# Changes to a minibinder against 8-oxo-dGTP diphosphatase

The target is 8-oxo-dGTP diphosphatase from Pseudomonadota.

Target sequence: MDQPIHVAVGVLIDDKNCVLLARRVKGTHLEGFWEFPGGKVEADESVEAALGRELQEELDIIIGETSPLLQVHHDYGEKQVLLDVHRVETWSGEPHGAEGQPLAWVGVGSLDNFQVPDANADIMTRVKALLSAI

Starting binder: QTLKEFMKEQFDGDYDEEEIEEAVEEIEEVKEEYGGNPENEIYVDQASGIIQSNYFNEKDPEELKEKFREFLQ

Computed backbone of the complex, before any changes:
């Protein structure tokens, strides 16, 4: 069985208890869907390093401390993916869509109105639990 | 009142014109997808979330959502 593609996924929660989502741009698969920022972990790269690199590229921020949150194994048919989800505890800079993607800060009462890919459903469930505990 | 003018009012004069124009375009795309009805919770939540993400004056998310809904009337 081939090794899964390792994807780092970042959960950012602000001081208003809102989580950051990014909208998939037009002309891509699942356009109009929302997702958590992140990207593929490269060879010889830790998940924390991948998060730092990807979030700087995507959001123009410098992350600090991260904590593991969950791992999700997802079967896309022709490939297996490991979503390695970490909460980004601290960052500096103001997140913005540095690649042209829209962002939204979303509170727990509004999360159900943001469509996410099936692979992210378990992540969304965990995030709802985190936001509801506060 | 235009969406652009509404968004500028939320900034207390501290805004980047280009960022506002980008956000307006993003919100228009959501509107094209779901319709711009103020009773459409998907549109209202996604549009107000986009407005919030541009850091317009650290607004209370629920207060901003209600102001946006009123603007749509």
């Amino acid at each position: 069985m081939d090794q899964p593609i390792h994807v780092a996924v970042g959960v950012l929660i602000d001081d208003k208890n809102c989580v950051l989502l990014a909208r998939r741009v037009k002309g891509t698969h699942l356009e109009g869907f929302w997702e958590f920022p992140g990207g593929k972990v490269e060879a010889d790269e830790s998940v924390e390093a991948a998060l730092g690199r990807e979030l700087q590229e995507e959001l123009d921020i410098i992350i600090g401390e991260t904590s593991p949150l969950l791992q999700v194994h997802h079967d896309y048919g022709e490939k297996q993916v490991l979503l390695d989800v970490h909460r980004v505890e601290t960052w500096s800079g103001e997140p913005h869509g540095a690649e042209g993607q829209p962002l939204a800060w979303v509170g727990v009462g509004s999360l159900d109105n943001f469509q996410v890919p099936d692979a992210n459903a378990d992540i969304m469930t965990r995030v709802k639990a985190l936001l509801s505990a506060i | 009142q235009t969406l652009k003018e509404f968004m500028k009012e939320q900034f207390d004069g501290d805004y980047d014109e280009e960022e506002i124009e980008e956000a307006v375009e993003e919100i228009e795309e959501v509107k094209e997808e779901y319709g711009g009805n103020p009773e459409n919770e998907i549109y209202v939540d996604q549009a107000s979330g986009i407005i919030q993400s541009n850091y317009f004056n650290e607004k209370d998310p629920e207060e901003l959502k209600e102001k946006f809904r009123e603007f749509l009337q």

All structures and binding effects here are computed, and only experiments could confirm them.

## Q46M

In the binder's third helix, Q46 packs against target W34 and F114 and hydrogen-bonds to W34 and the N113 backbone. What happens if it becomes methionine?

The design scores below the start, which remains the reference, and the model cannot place it reliably on the target. Methionine has a similar length but no amide, so the missing hydrogen bonds are a likely cause.

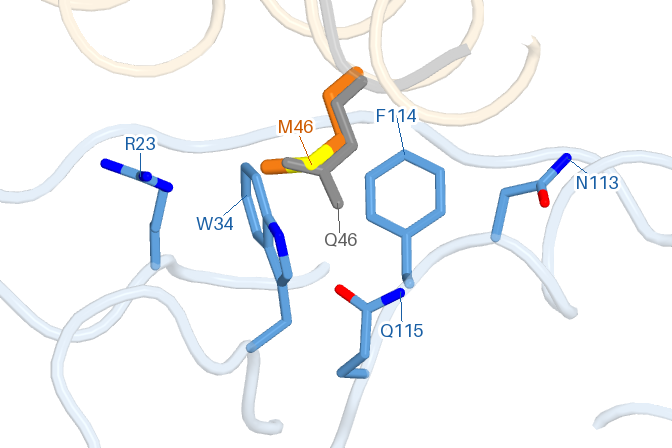
Q46M overlaid on the reference pose, with the old side chain gray, the new one orange and target residues, including W34, N113 and F114, blue. These views use one predicted model apiece and draw its polar contacts as dashes; some don't hold up in repeat predictions, and the text doesn't count them.

## G49S, I50L and P61K

Binder G49 shares a backbone hydrogen bond with target W105, while I50 rests on target W34 and P61 on target K16 and C18. How do serine, leucine and lysine fare in their respective places?

The calculation disfavors the combination, and the reference stands. No dependable binding arrangement emerges. Serine may crowd the close approach of the two backbones, but either of the other changes could be responsible.

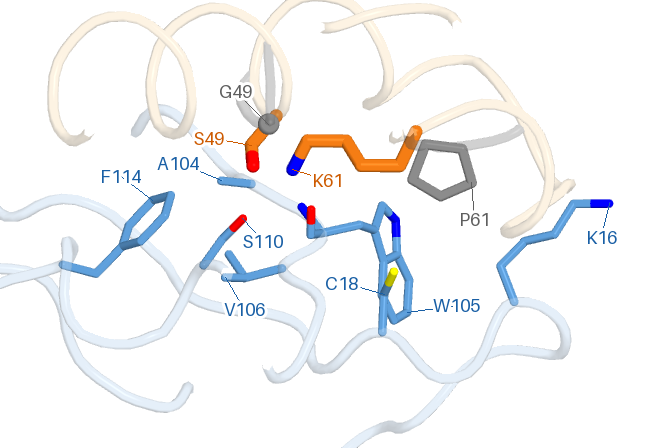
P61K and G49S overlaid on the reference pose, with target K16, C18 and W105.

## Q46Y

Would tyrosine suit the place where binder Q46 meets the aromatic target residues W34 and F114?

Q46Y underperforms the reference in silico and is dropped. Its position on the target is uncertain. Together with the methionine result, this suggests that the site needs glutamine's particular shape and hydrogen bonding more than added hydrophobic surface.

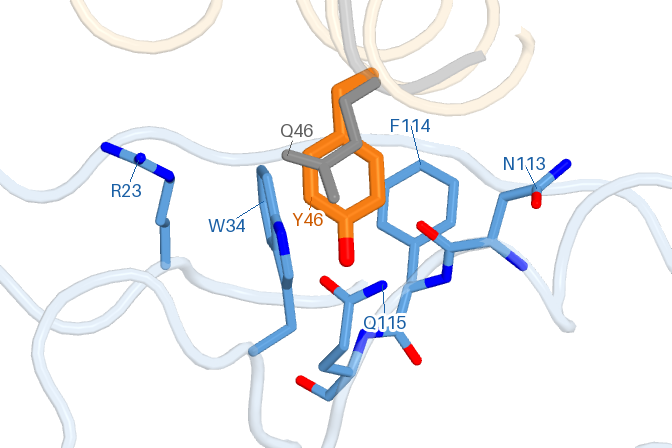
Q46Y overlaid on the reference pose, with target W34, N113 and F114.

## F56P and E58R

In the loop after the binder's third helix, F56 has no lasting target contact and E58 only grazes target K16. What follows from proline at 56 and arginine at 58?

The pair is predicted to be advantageous, and this design becomes the reference. R58 packs against target D14 and W105 and forms salt bridges with D14 and E94, while P56 brushes target E94. Elsewhere, binder S53 loses its packing with target A104, and P61 with target K16. Placing a positive charge between two acidic residues probably helps, though proline may also contribute by stiffening the loop.

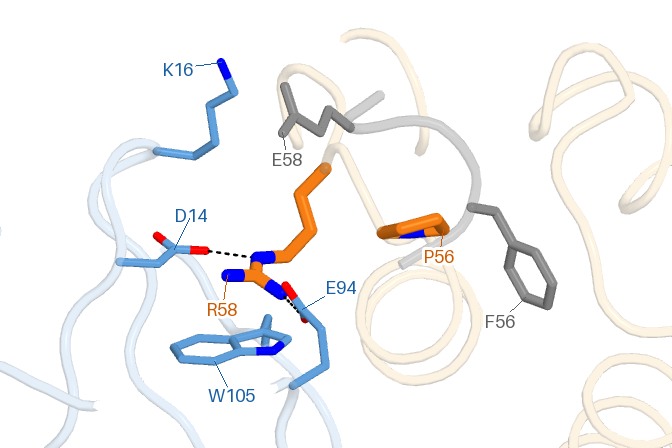
E58R and F56P with target D14, K16, E94 and W105.

## V30L

V30, in the binder's second helix, just reaches target R23. Does the extra carbon of leucine matter?

The design scores above the reference, so L30 is carried forward. Leucine's contact with R23 is just as faint, which leaves the gain unexplained by the interface.

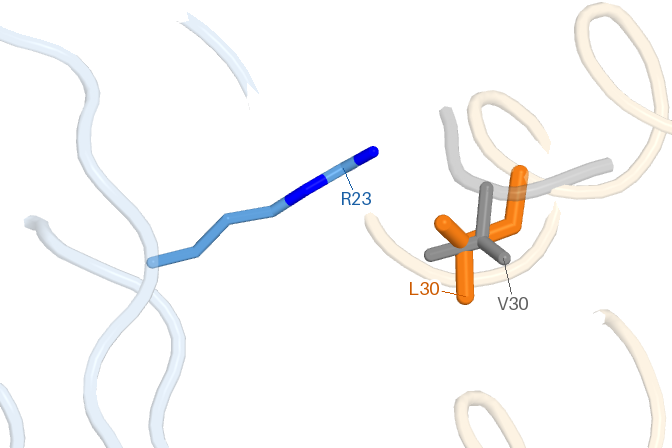
V30L with target R23.

## E19R

Earlier in that helix, binder E19 makes no consistent contact with the target. What does reversing its charge do?

By the model, E19R is more likely to bind, and it joins the reference. The arginine lies against target H96. Its longer side chain plausibly extends the interface to a loop that glutamate does not engage.

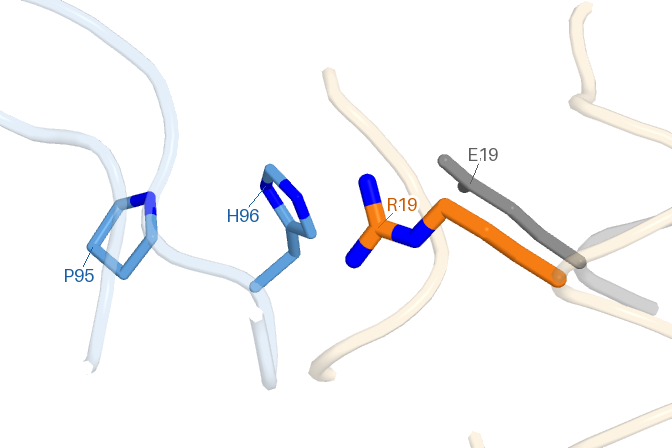
E19R with target P95 and H96.

## I42N and R58E

Binder I42 packs against target N113. Binder R58 pairs with target D14 and E94, rests on W105 and makes a backbone hydrogen bond to K16. What if 42 becomes asparagine and 58 returns to glutamate?

The calculation strongly disfavors this design, and neither change is kept. N42 hydrogen-bonds to the target N113 backbone and binder I50 gains packing with target P102, but E58 has no stable partner. Repulsion from the target's acidic pair is a reasonable suspect, although the effect of I42N is not separated out.

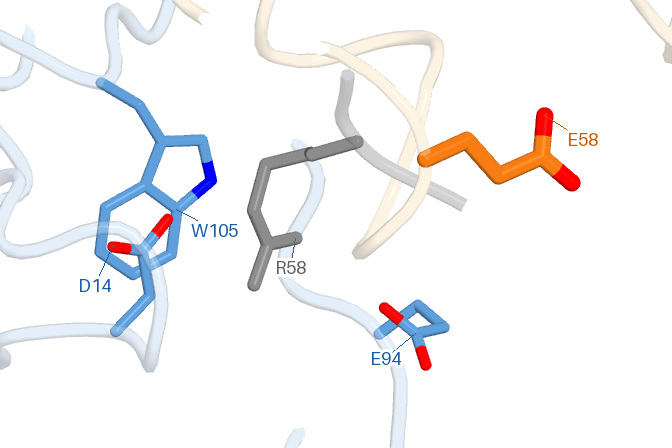
R58E with target D14, E94 and W105.

## I42F

Suppose only binder I42 changes, staying hydrophobic beside target N113. How does phenylalanine compare?

It scores far below the reference, so isoleucine stays. F42 still packs against N113, and binder K65 even gains a hydrogen bond to target S110. These contacts do not account for the drop, though the ring may be an awkward fit.

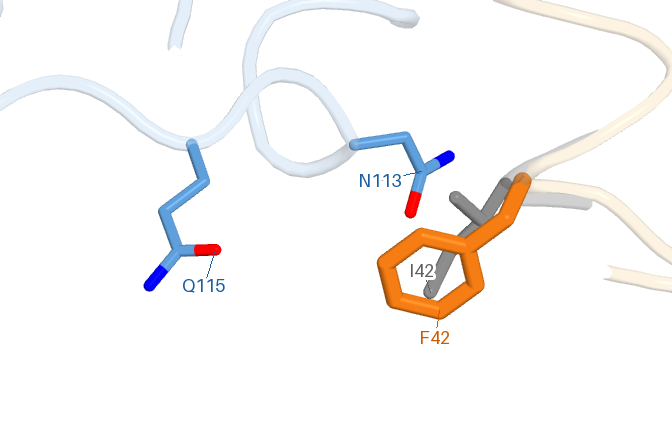
I42F with target N113 and Q115.

## E22R

Binder E22 sits about one helical turn from R19, with no regular partner on the target. What comes of another arginine here?

E22R outperforms the reference in silico and is retained. R22 only skims target G100, while binder K65 gains a hydrogen bond to target S110. That bond also appears with I42F, so it is a weak explanation. Reducing the negative charge of this very acidic helix may matter more.

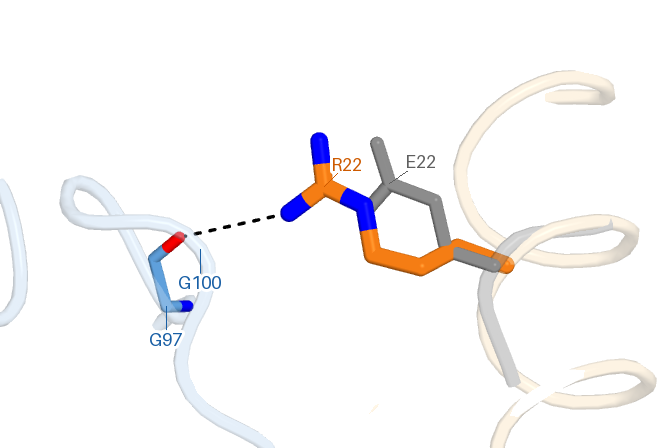
E22R with target G97 and G100.

## D12N, E41D and K65I

Binder D12 lies in a loop without steady target contact, E41 in the third helix grazes target N113, and K65 in the fourth hydrogen-bonds to target S110. What is the net effect of neutralizing the first, shortening the second and making the third hydrophobic?

The trio is favored by the calculation and enters the reference. N12 remains unengaged, D41 still grazes N113, and I65 trades the hydrogen bond for a light touch on S110. That bond therefore seems dispensable, but the contacts neither explain the gain nor assign it to one change.

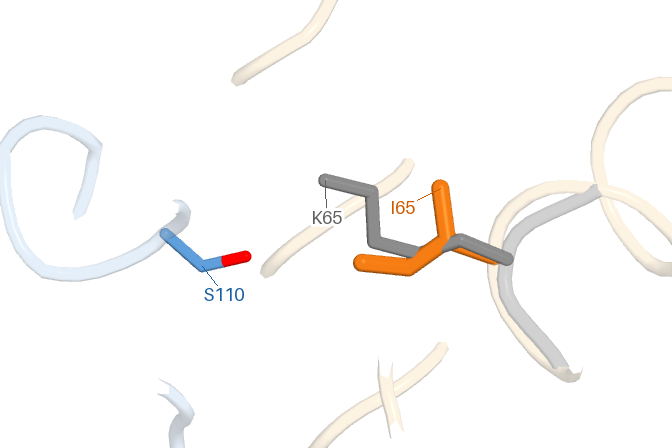
K65I with target S110.

## R58A

Binder R58 lies against target W105 and bridges target D14 and E94. What happens when it alone is cut back to alanine?

The change is predicted to be severely damaging, and the reference keeps arginine. A58 offers only a backbone hydrogen bond to target K16. Binder Q52 and P61 gain packing with target W105 and K16 respectively, while binder R19 loses its packing with target H96. This single change shows how much the prediction depends on arginine, probably through its salt bridges and packing together.

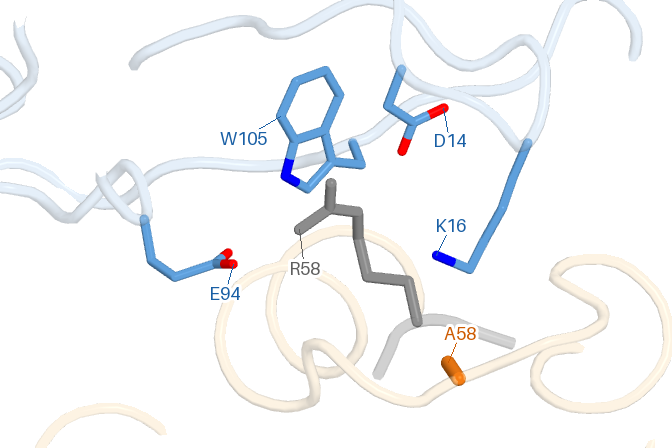
R58A with target D14, K16, E94 and W105.

## L30W

Binder L30 makes only glancing contact with target R23. What would the much larger tryptophan do?

It underperforms by a wide margin in silico, and leucine is retained. W30 does pack against R23, but the salt bridge from binder E33 to that target arginine disappears. The ring seems to win its contact at the expense of a more useful charge pair.

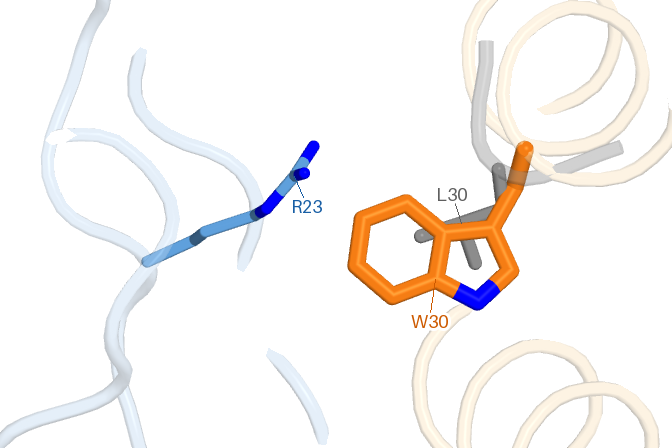
L30W with target R23.

## R19L and D60W

In the current reference, binder R19 both packs against and hydrogen-bonds to target H96, and the binder loop residue D60 brushes target K16. How does the design respond to leucine at 19 and tryptophan at 60?

The model finds it much less likely to bind, so the reference is unchanged. W60 packs against K16, but L19 scarcely reaches H96. Target E94 also loses its packing with binder P56 and its salt bridge with binder R58. The cost could come from the diminished H96 contact, a disturbed binder loop, or both.

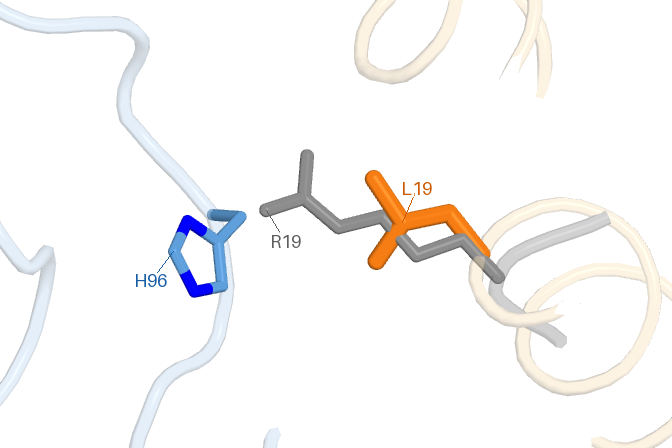
R19L with target H96.

## L30S, D41E and R58K

Binder L30 and D41 lightly touch target R23 and N113 respectively, while R58 pairs with target D14 and E94. Can lysine take over at 58, alongside serine at 30 and glutamate at 41?

This design scores far below the reference and is set aside. K58 keeps the packing with target D14 and W105 and the D14 salt bridge, but misses E94. S30 has no lasting contact, and E41 still grazes N113. Binder E26 gains a salt bridge with target R23 and Q52 packs against target W105, yet binder Q46 loses its hydrogen bond to target W34. Arginine's broad charged group may span two acids better than lysine's tip can, but the other changes prevent a firm attribution.

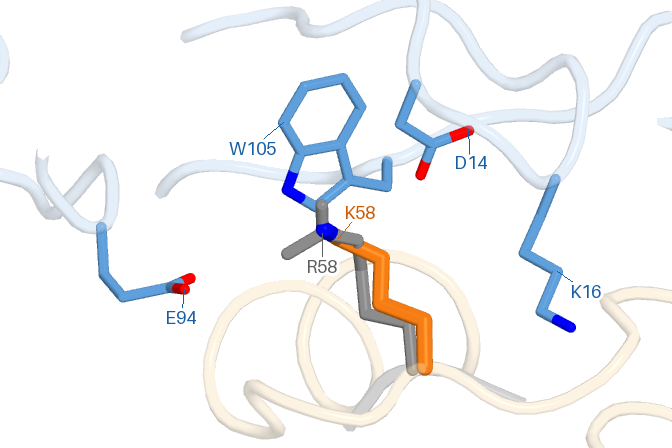
R58K with target D14, K16, E94 and W105.

## Q46I, G49L and R58Q

Binder Q46 hydrogen-bonds to target W34 and N113, G49 meets the backbone of target W105, and R58 bridges target D14 and E94. What results from isoleucine, leucine and glutamine, in that order?

The set is heavily disfavored by the calculation and goes no further. The model gives no trustworthy arrangement of the complex. Removing an amide, adding bulk at a close approach and deleting a charge could each contribute.

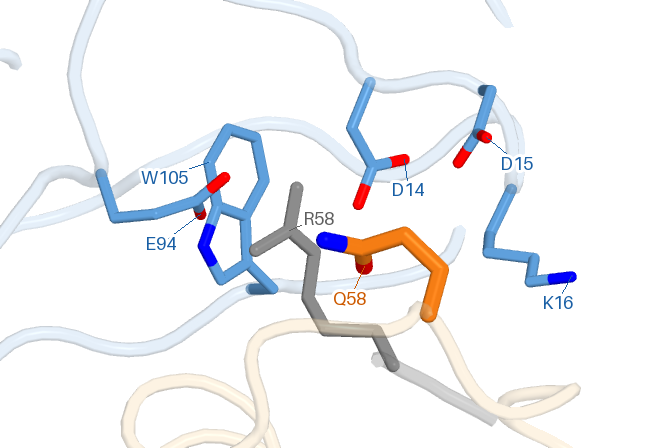
R58Q overlaid on the reference pose, with target D14, E94 and W105.

## G49N and K59L

Binder G49 bonds to target W105 through its backbone, and binder K59 only skims target K16. Do their side chains matter if they become asparagine and leucine?

The pair is predicted to be highly damaging, and the reference holds. Once again, the binder cannot be placed with confidence. Every design that replaces G49 behaves this way, suggesting little room for a side chain, although none changes it alone.

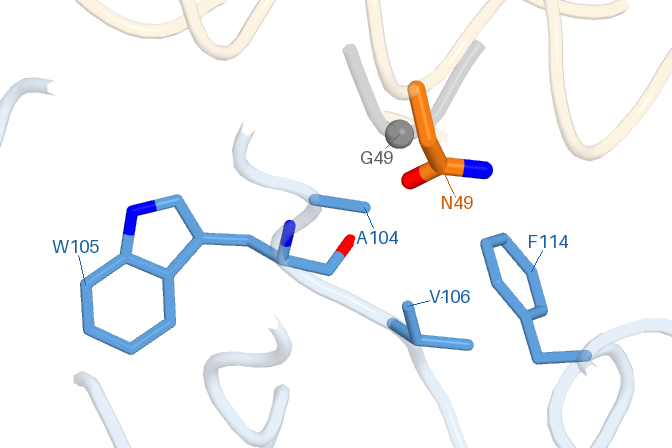
G49N overlaid on the reference pose, with target A104, W105, V106 and F114.

## The resulting design

The best design carries D12N, E19R, E22R, V30L, E41D, F56P, E58R and K65I. It scores far above the start, and its interface is predicted with confidence.

Final sequence: QTLKEFMKEQFNGDYDEERIERAVEEIEELKEEYGGNPENDIYVDQASGIIQSNYPNRKDPEELIEKFREFLQ

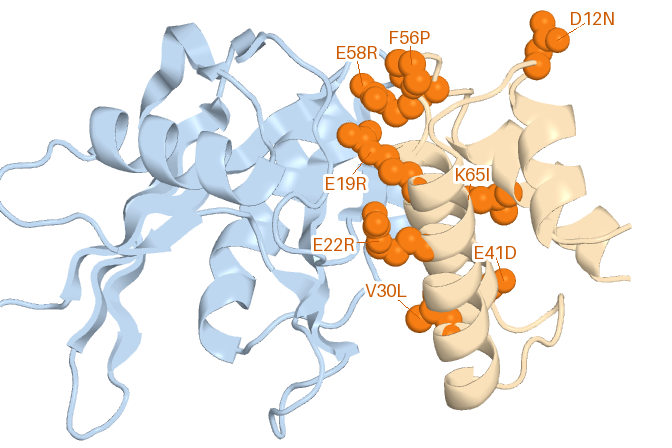
The final complex, with the target pale blue, the binder pale orange and side chains that differ from the start as orange spheres.

What, then, does this target want? The predictions favor an interface centered on the binder's third helix. There, glutamine at 46 engages target W34, F114 and the N113 backbone, and glycine at 49 appears to let the backbone approach target W105. Around them, binder D45 hydrogen-bonds to target S110 and N113, S53 bonds to the backbone of target L103, and I42 and I50 pack against target N113 and W34 respectively.

Beyond that helix, the calculations favor arginine at 58, resting on target W105 and pairing with both D14 and E94. They also favor arginine at 19 against target H96, arginine at 22, and a medium-sized leucine at 30 that leaves binder E33 paired with target R23.

The predictions argue against replacing binder Q46 or R58, against aromatic bulk at 30 or 42, and, less directly, against any side chain at 49. An added contact is no guarantee of better predicted binding, especially when an existing salt bridge is lost with it.